A binder for this bacterial MBL fold metallo-hydrolase faced a mixed chemical problem. The site placed aromatic and aliphatic side chains, which favor burial, beside polar and charged groups, which are costly to strip of water unless they find new partners.

Target sequence: MKTLGKIGKVEIGRVYDSSLLGFTAQTWFPKFSREAVKPHEHWLCPDHYDPETGRFPMPVHSWLLKVGNYNVLIDTCMGNDKDRRAFAEMHQLANRYLERLAEHGLQPEDIHFVLCTHLHVDHVGWNTRLVNGRWVPTFPNARYVFSRIEYEAAKAEAADPECAPYLRETFEDSIHPVVESGKMMLVDDLHELFDCLLLRQAPGHSPGHIRIELRSDGDTGVFAGDLLHSPMQVPLWDMSSIVCWDKDMAAAARRDLLEFCADENALLIPGHFEAPYVGRVRRDGDSFALDLGW

Starting minibinder, 78 residues: SLKEIIKRIENHFKSRKEYIEFLEEILEKLDLTEEEKEYVKIIKKEIEESPDGDDDESLTKFGRYAFFVYFLLKQVMK

Backbone model:
């Protein structure tokens, strides 16, 4: 396994799929203010924000954990060959995700658990792959762990005749085939896995979004998913994405996450940060500061 | 209605001009807050200032804006 870092005994790697490079902060974050960001440009730029274009990077990748002899993936990115006709950057991709998994010495059959922080299009794509015209589980020996609240919300949304087509497409090609295969495991708040992973409800970005708290040998890390999308949201924690189900709940969950990371000295491991991908949080007056890195 | 708006997004606009006209209709016809109006104007400005042309590949790149408008309108029309 190509290890980026460790939390106690747990080795952590990254499996890159693709990047969302065309997004501007002012359209992704309705509360975005150039004035508010300007004091932070000295550490955000150039890698995390470009003030000339307003763009910020959002890599799409999985976290790979080795927990004893078990291999665990957190989120499964965009996937290949998906019909996302309204979204060119997501439509019928041909990314090298499985080759990058192989660089860790792992084949799809070696994955024992897939944990989804939530069920949005860019977190479920490699749950399935296209084989002979059928969507089948990519990870045939894995248990796929979904929040019950998140699954029921995604299912209800996909059944809504007024939903955007990509929501129905995502459910049908990336979620439902896992359900049909019998590999889905629905969990409730505070579910524990391996005595070191705690799956905690953190709703707002989506109805049943979870954060995954990892504790091993006195070290703590949190896989935060989409509780935040950019390092700029650490000091600007009130700034939620337009795509959040409930922007105020998302901001509250983000603040709670940042307080936890600061008070517990937990490594913040979000879903979409550019290198170095992770950071440590400090309280800074009534807000927070971020030190990027392990 | 939300259904009619979603249908227009699904059918993809044939030109940048059509997309701008759609956004102008949203600003005119819907009872948006000042913050919601400002957000739509930001999207409109980014479309107007984009270097991309009106060809099919360029219009597909505007899919992110359709996505953002969908989320805005879902909140407004609840």
């Amino acid at each position: 396994m190509k290890t980026l870092g460790k939390i106690g005994k747990v080795e952590i790697g990254r499996v890159y799929d693709s990047s969302l490079l065309g997004f501007t902060a002012q359209t992704w974050f309705p509360k975005f203010s150039r004035e508010a960001v300007k004091p932070h440009e000295h550490w955000l730029c150039p890698d995390h924000y470009d003030p000339e274009t307003g763009r910020f990077p959002m890599p799409v990748h999985s976290w790979l954990l080795k927990v004893g002899n078990y291999n665990v993936l957190i989120d499964t990115c965009m996937g290949n060959d998906k019909d996302r006709r309204a979204f060119a950057e997501m439509h019928q991709l041909a990314n090298r995700y499985l080759e990058r998994l192989a660089e860790h010495g792992l084949q799809p059959e070696d994955i024992h658990f897939v944990l989804c922080t939530h069920l949005h299009v860019d977190h479920v794509g490699w749950n399935t792959r296209l084989v002979n015209g059928r969507w089948v589980p990519t990870f045939p020996n894995a248990r796929y762990v979904f929040s019950r609240i998140e699954y029921e919300a995604a299912k209800a949304e996909a059944a809504d005749p007024e939903c955007a087509p990509y929501l129905r497409e995502t459910f049908e090609d990336s979620i439902h085939p896992v359900v049909e295969s019998g590999k889905m495991m629905l969990v409730d708040d505070l579910h524990e896995l391996f005595d070191c992973l705690l799956l905690r409800q953190a709703p707002g970005h989506s109805p049943g979004h979870i954060r995954i708290e990892l504790r091993s040998d006195g070290d703590t890390g949190v896989f935060a998913g989409d509780l935040l999308h950019s390092p700029m949201q650490v000091p600007l924690w009130d700034m939620s994405s337009i795509v959040c189900w409930d922007k105020d709940m998302a901001a509250a969950a983000r603040r709670d996450l940042l307080e936890f990371c600061a008070d517990e000295n937990a490594l913040l491991i979000p879903g979409h940060f550019e290198a170095p991908y992770v950071g440590r949080v400090r309280r800074d007056g009534d807000s927070f500061a971020l030190d990027l890195g392990w | 209605s939300l259904k009619e708006i979603i249908k227009r997004i699904e059918n993809h606009f044939k030109s940048r001009k059509e997309y701008i006209e759609f956004l102008e209709e949203i600003l005119e016809k819907l009872d948006l807050t000042e913050e919601e109006k400002e957000y739509v104007k930001i999207i409109k400005k980014e479309i107007e200032e984009s270097p991309d042309g009106d060809d099919d590949e360029s219009l597909t790149k505007f899919g992110r804006y359709a996505f953002f408008v969908y989320f805005l309108l879902k909140q407004v029309m609840k």

Each effect came from comparing modelled complexes, so structures and outcomes alike were computed rather than measured. Every mutation was in the binder, and each mutant was made from and compared with the baseline, the best design up to that point.

## Gly63Tyr

Under Gly63Tyr, the predicted affinity hardly moved, and the baseline stayed. Gly63, in helix 4, only grazed target Ala86 and Phe87, whereas tyrosine rested against both. Covering more surface brought no evident benefit here.

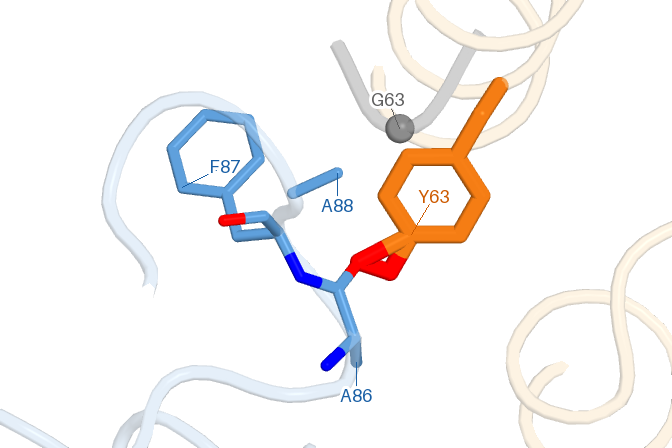
Gly63Tyr, with the old residue in gray, the new side chain in orange, and target Ala86, Phe87 and Ala88 in blue. Throughout, dashed lines are the polar contacts of just the one model drawn; only those that persist from model to model count as bonds in the text.

## Arg64Asn + Gln75Met

The modelled interface for Arg64Asn + Gln75Met was worse than the baseline's. In helix 4, the shorter Asn64 lost target Gly22 and replaced a salt bridge to target Glu89 with a hydrogen bond. Met75 touched target Lys247 without glutamine's hydrogen bond, and binder Lys61 approached the like-charged target Arg55. Any of these changes could have contributed.

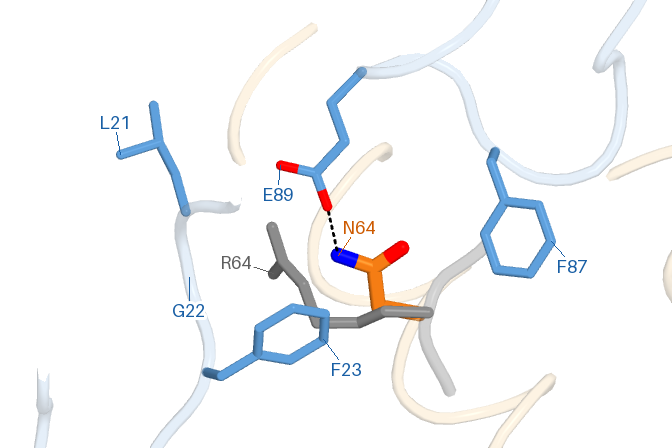
Arg64Asn beside target Gly22, Phe23 and Glu89.

## Thr60Met + Phe62Leu

In this binder, Thr60Met + Phe62Leu boosted predicted binding, and both helix 4 mutations were carried forward. Met60 kept threonine's contact with target Ala88 and also reached target His91. Position 62 had no steady target contact before or after. Methionine's longer, flexible chain offered a plausible explanation, but neither mutation was tested alone.

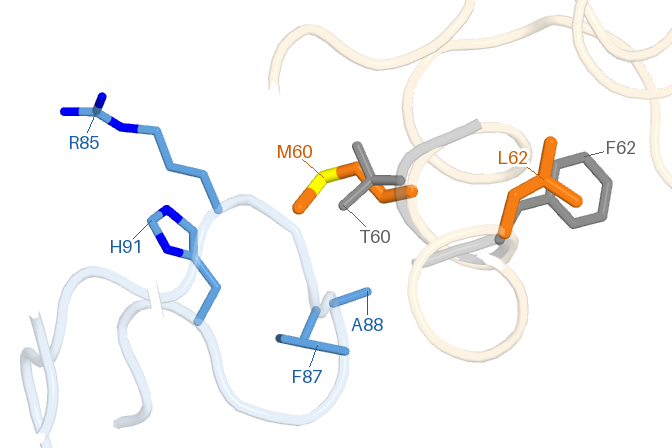
Thr60Met + Phe62Leu with target Phe87, Ala88 and His91.

## Tyr39Ala + Lys74Arg

Under Tyr39Ala + Lys74Arg, the predicted affinity fell steeply, and the binder could not be placed reliably. Tyr39, in helix 3, had hydrogen-bonded to the backbone of target Thr27 and lain against target Thr27, Pro30 and Ile242. Lys74, in helix 4, had paired with target Glu157. Since arginine preserved the charge, losing tyrosine's ring and hydroxyl seemed the likelier cause.

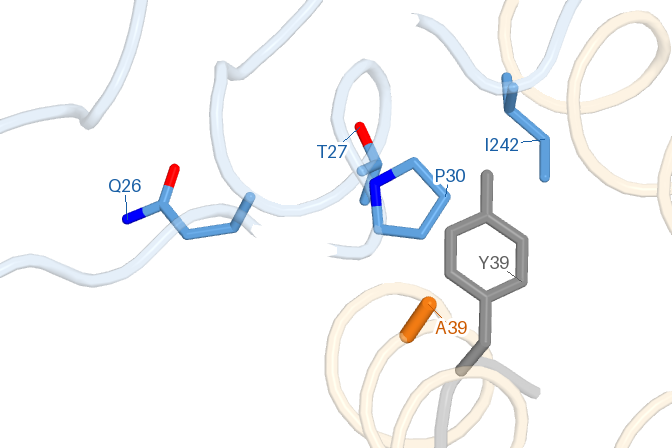
Tyr39Ala beside target Thr27, Pro30 and Ile242.

## Glu46Tyr + Phe68Ile

The interface for Glu46Tyr + Phe68Ile was predicted to be far worse than the baseline's. Glu46, in helix 3, had hydrogen-bonded to target Thr24 and Gln26; tyrosine kept only the bond to Gln26. In helix 4, Ile68 retained phenylalanine's contacts with target Phe23, Thr27, Trp28 and Ile242 but lost Val243. The missing carboxylate or isoleucine's branching near the backbone may have outweighed contacts gained elsewhere.

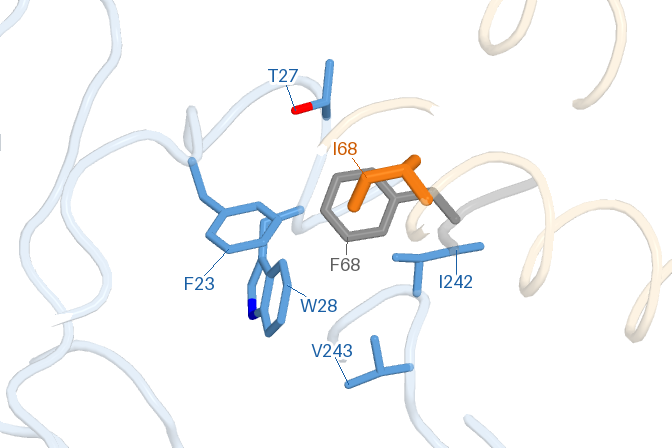
Phe68Ile among target Phe23, Trp28, Ile242 and Val243.

## Tyr70Ala + Leu72Met

Tyr70Ala + Leu72Met, both in helix 4, reduced predicted binding. Alanine gave up the ring's contacts with target Ala164 and Leu167, while position 72, previously without a steady partner, merely brushed target Ile242. The salt bridge from binder Lys74 to target Glu157 also disappeared, so the cost may have extended beyond the ring.

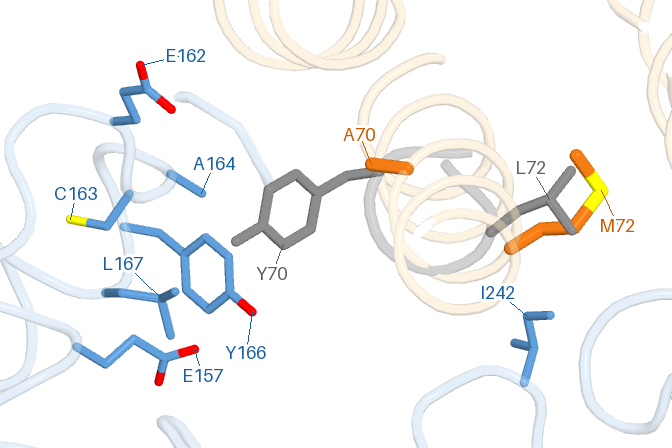
Tyr70Ala + Leu72Met with target Glu157, Ala164, Leu167 and Ile242.

## Lys3Asn + Met60Arg

Under Lys3Asn + Met60Arg, the computed affinity moved downward. Lys3, in helix 1, had leaned on target Glu162, which asparagine only skimmed. Arg60 kept target Ala88 but lost His91. This suggested that length alone was insufficient at position 60, although the mutation at position 3 could equally have been responsible.

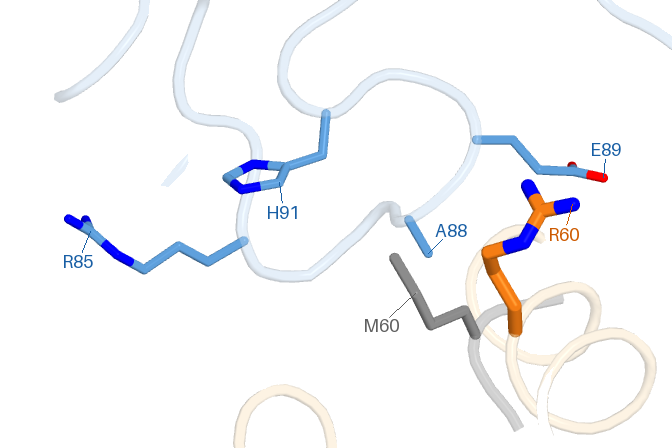
Met60Arg beside target Arg85, Ala88 and His91.

## His12Leu + Tyr39Gly

The modelled interface for His12Leu + Tyr39Gly was far worse than the baseline's, with no dependable binding arrangement. His12, in a loop, had touched target Ala86 and hydrogen-bonded to the backbone of target Arg85. Glycine removed the Tyr39 side chain and may also have loosened helix 3. Two steep losses now implicated Tyr39, though neither isolated it.

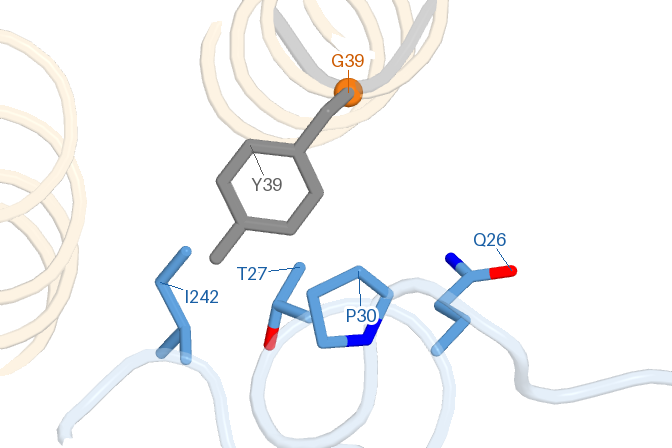
Tyr39Gly laid onto the baseline pose, near target Thr27, Pro30 and Ile242.

## Phe68Leu

Phe68Leu boosted predicted binding and joined the baseline. Leucine kept target Phe23, Thr27 and Trp28 while releasing Ile242 and Val243. Binder Phe67 now also reached target Phe23 and Trp28, and binder Arg64 hydrogen-bonded to the backbone of target Leu21. A smaller side chain perhaps let helix 4 settle better. Leucine also suits helices better than isoleucine, but the earlier Ile68 mutant included Glu46Tyr, preventing a clean comparison.

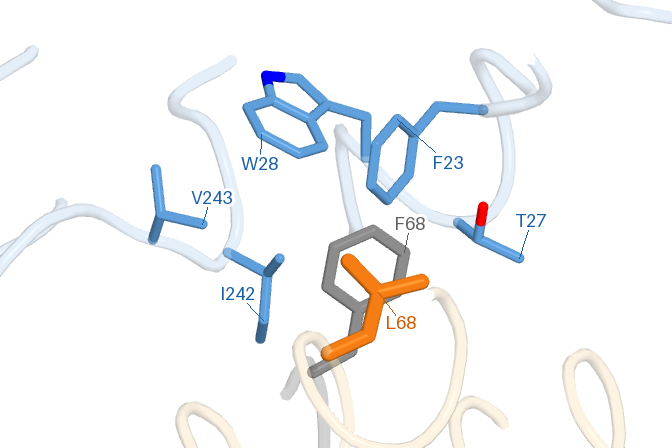
Phe68Leu among target Phe23, Thr27, Trp28, Ile242 and Val243.

## Glu10Tyr + Phe67Met

Under Glu10Tyr + Phe67Met, the predicted affinity moved upward, and both mutations were kept. Loop residue Glu10 had touched only target Pro165; tyrosine spread across target Ala86, Ala164, Pro165 and Tyr166, a largely nonpolar patch plausibly better suited to a ring. In helix 4, Met67 retained target Phe23, Trp28, Phe87 and Tyr166 but lost Met90 and Val243. The pair advanced despite losing salt bridges from binder Lys3 and Lys74.

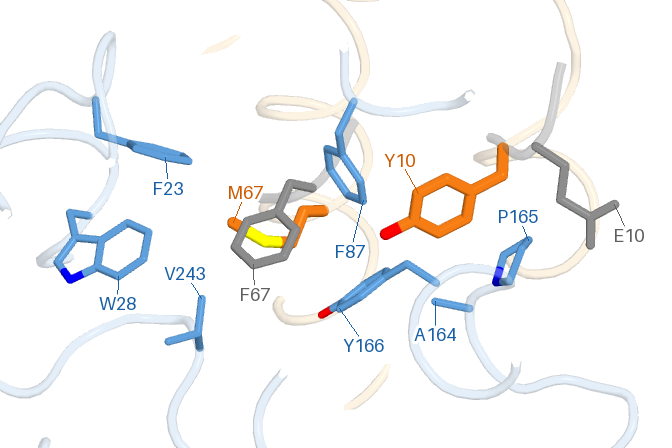
Glu10Tyr + Phe67Met with target Phe23, Trp28, Phe87, Pro165 and Tyr166.

## Lys3Glu + Glu46Lys

The computed interface for Lys3Glu + Glu46Lys was much poorer than the baseline's, and no trustworthy complex emerged. Both mutations reversed a charge. Glu3 might have repelled target Glu162, where lysine had rested, while the Lys46 side chain could not accept hydrogen bonds from target Thr24 and Gln26 as glutamate could.

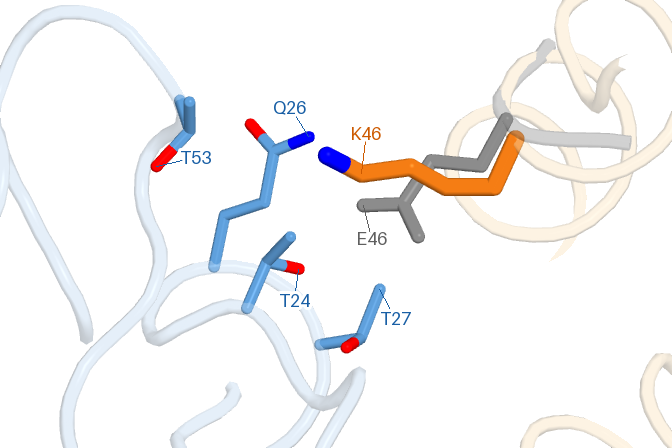
Glu46Lys laid onto the baseline pose, near target Thr24, Gln26 and Thr27.

## Ile43Val + Arg64Met

Ile43Val + Arg64Met left predicted binding essentially unaltered and was not adopted. Position 43, in helix 3, grazed target Thr27 either way. Met64 stayed against target Gly22 and Phe23 but lost the backbone hydrogen bond to Gly22 and the salt bridge to Glu89. Arginine's charge thus appeared dispensable, although new contacts from binder Glu46, Met60 and Gly63 may have compensated.

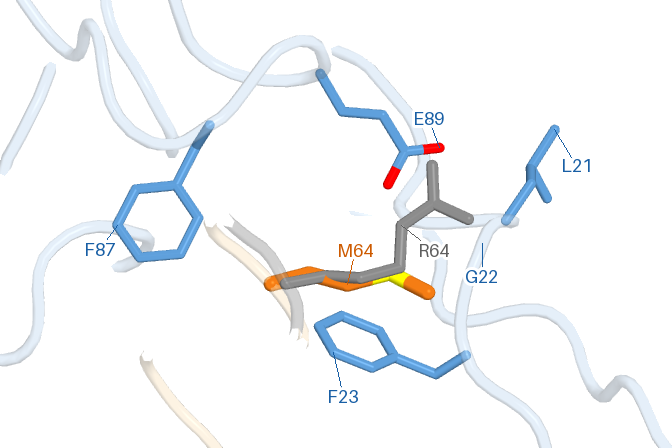
Arg64Met beside target Gly22, Phe23 and Glu89.

## Leu23Ala

Under Leu23Ala, the predicted affinity dropped sharply, leaving the binder's placement uncertain. Binder Leu23, in helix 2, had no steady target contact, so the interface did not explain the result. The leucine may instead have supported the binder's own fold.

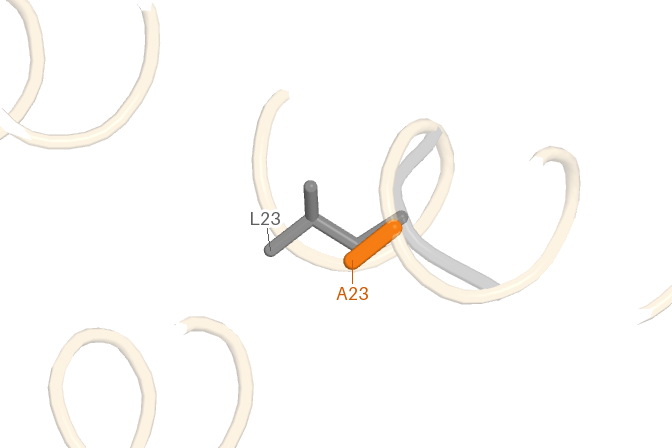
Binder mutation Leu23Ala laid onto the baseline pose, with no target residue near enough to draw.

## Ile42Lys + Gln75Glu

The interface for Ile42Lys + Gln75Glu was predicted to be far worse than the baseline's, without a reliable bound structure. Ile42, in helix 3, had rested on target Gln26, and Gln75 had hydrogen-bonded to target Lys247. Glutamate could in principle have paired with that lysine, but partly burying either new charge may have cost more than it returned.

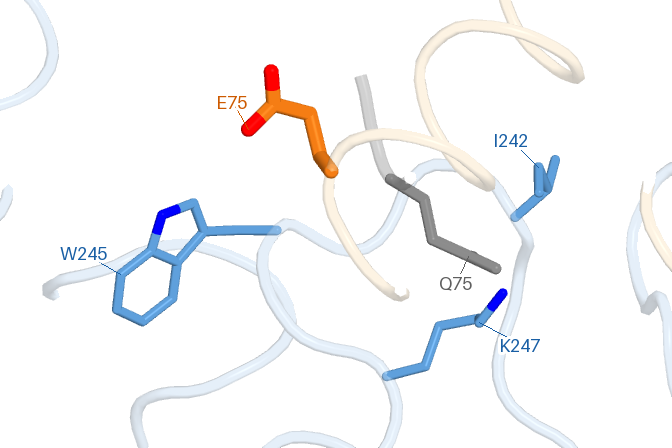
Gln75Glu laid onto the baseline pose, near target Ile242, Trp245 and Lys247.

## Arg64His + Tyr70Ile

Arg64His + Tyr70Ile greatly reduced predicted binding. His64 still touched target Gly22 and Phe23 but lost arginine's polar bonds. Ile70 lost target Leu167 and scarcely reached Ala164. Because Met64 had shed the same bonds without a net penalty, the missing Tyr70 ring or histidine's shape seemed the likelier explanation.

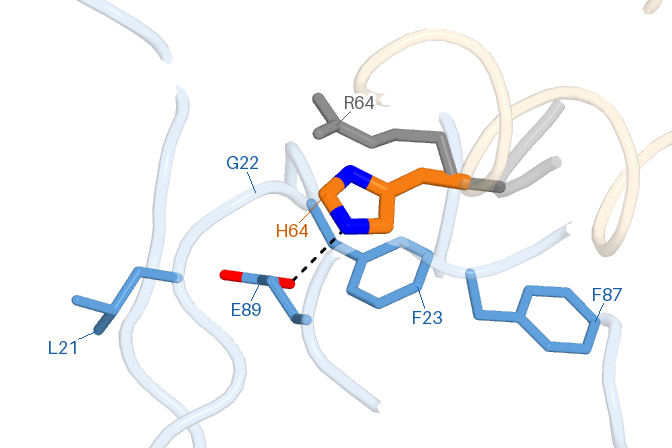
Arg64His beside target Gly22, Phe23 and Glu89.

## What the predictions favored

The best design carried Glu10Tyr + Thr60Met + Phe62Leu + Phe67Met + Phe68Leu. Its predicted binding was far better than the starting design's, and its interface was modelled with confidence.

Final sequence: SLKEIIKRIYNHFKSRKEYIEFLEEILEKLDLTEEEKEYVKIIKKEIEESPDGDDDESLMKLGRYAMLVYFLLKQVMK

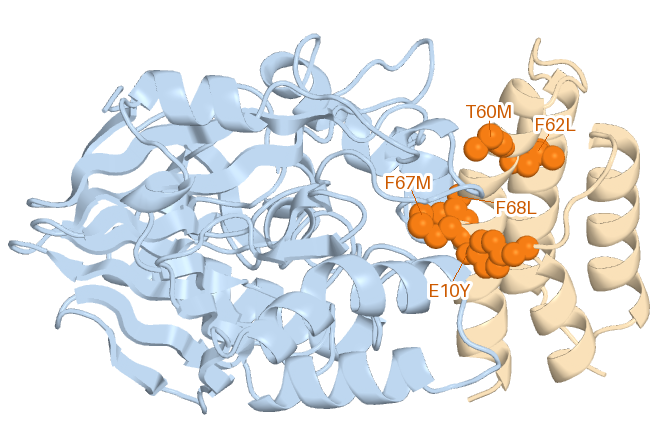
The whole final complex, with the target pale blue, the binder pale orange and side chains that differ from the start as orange spheres.

The predictions favored a nonpolar center on binder helix 4, where fit seemed to matter more than bulk. Met67 and Leu68 met target Phe23 and Trp28, binder Phe71 covered target Ile242 and Val243, and binder Met60 lay on target Ala88. Tyrosines at binder positions 10 and 70 suited the target stretch from Ala164 to Leu167.

Around that center, the favored binder kept a ring and hydroxyl at position 39 for target Thr27, a nonpolar side chain at 42, a carboxylate at 46 for target Thr24 and Gln26, and a neutral amide at 75 for target Lys247. Binder position 64 accommodated a long, flexible chain, either arginine or methionine.

The predictions argued against trimming binder Tyr39 or Tyr70, reversing the charges at 3 and 46 together, or adding charges at 42 and 75 together, although all of that evidence came from paired mutations. They also argued against shrinking binder Leu23, even though it lay outside the interface.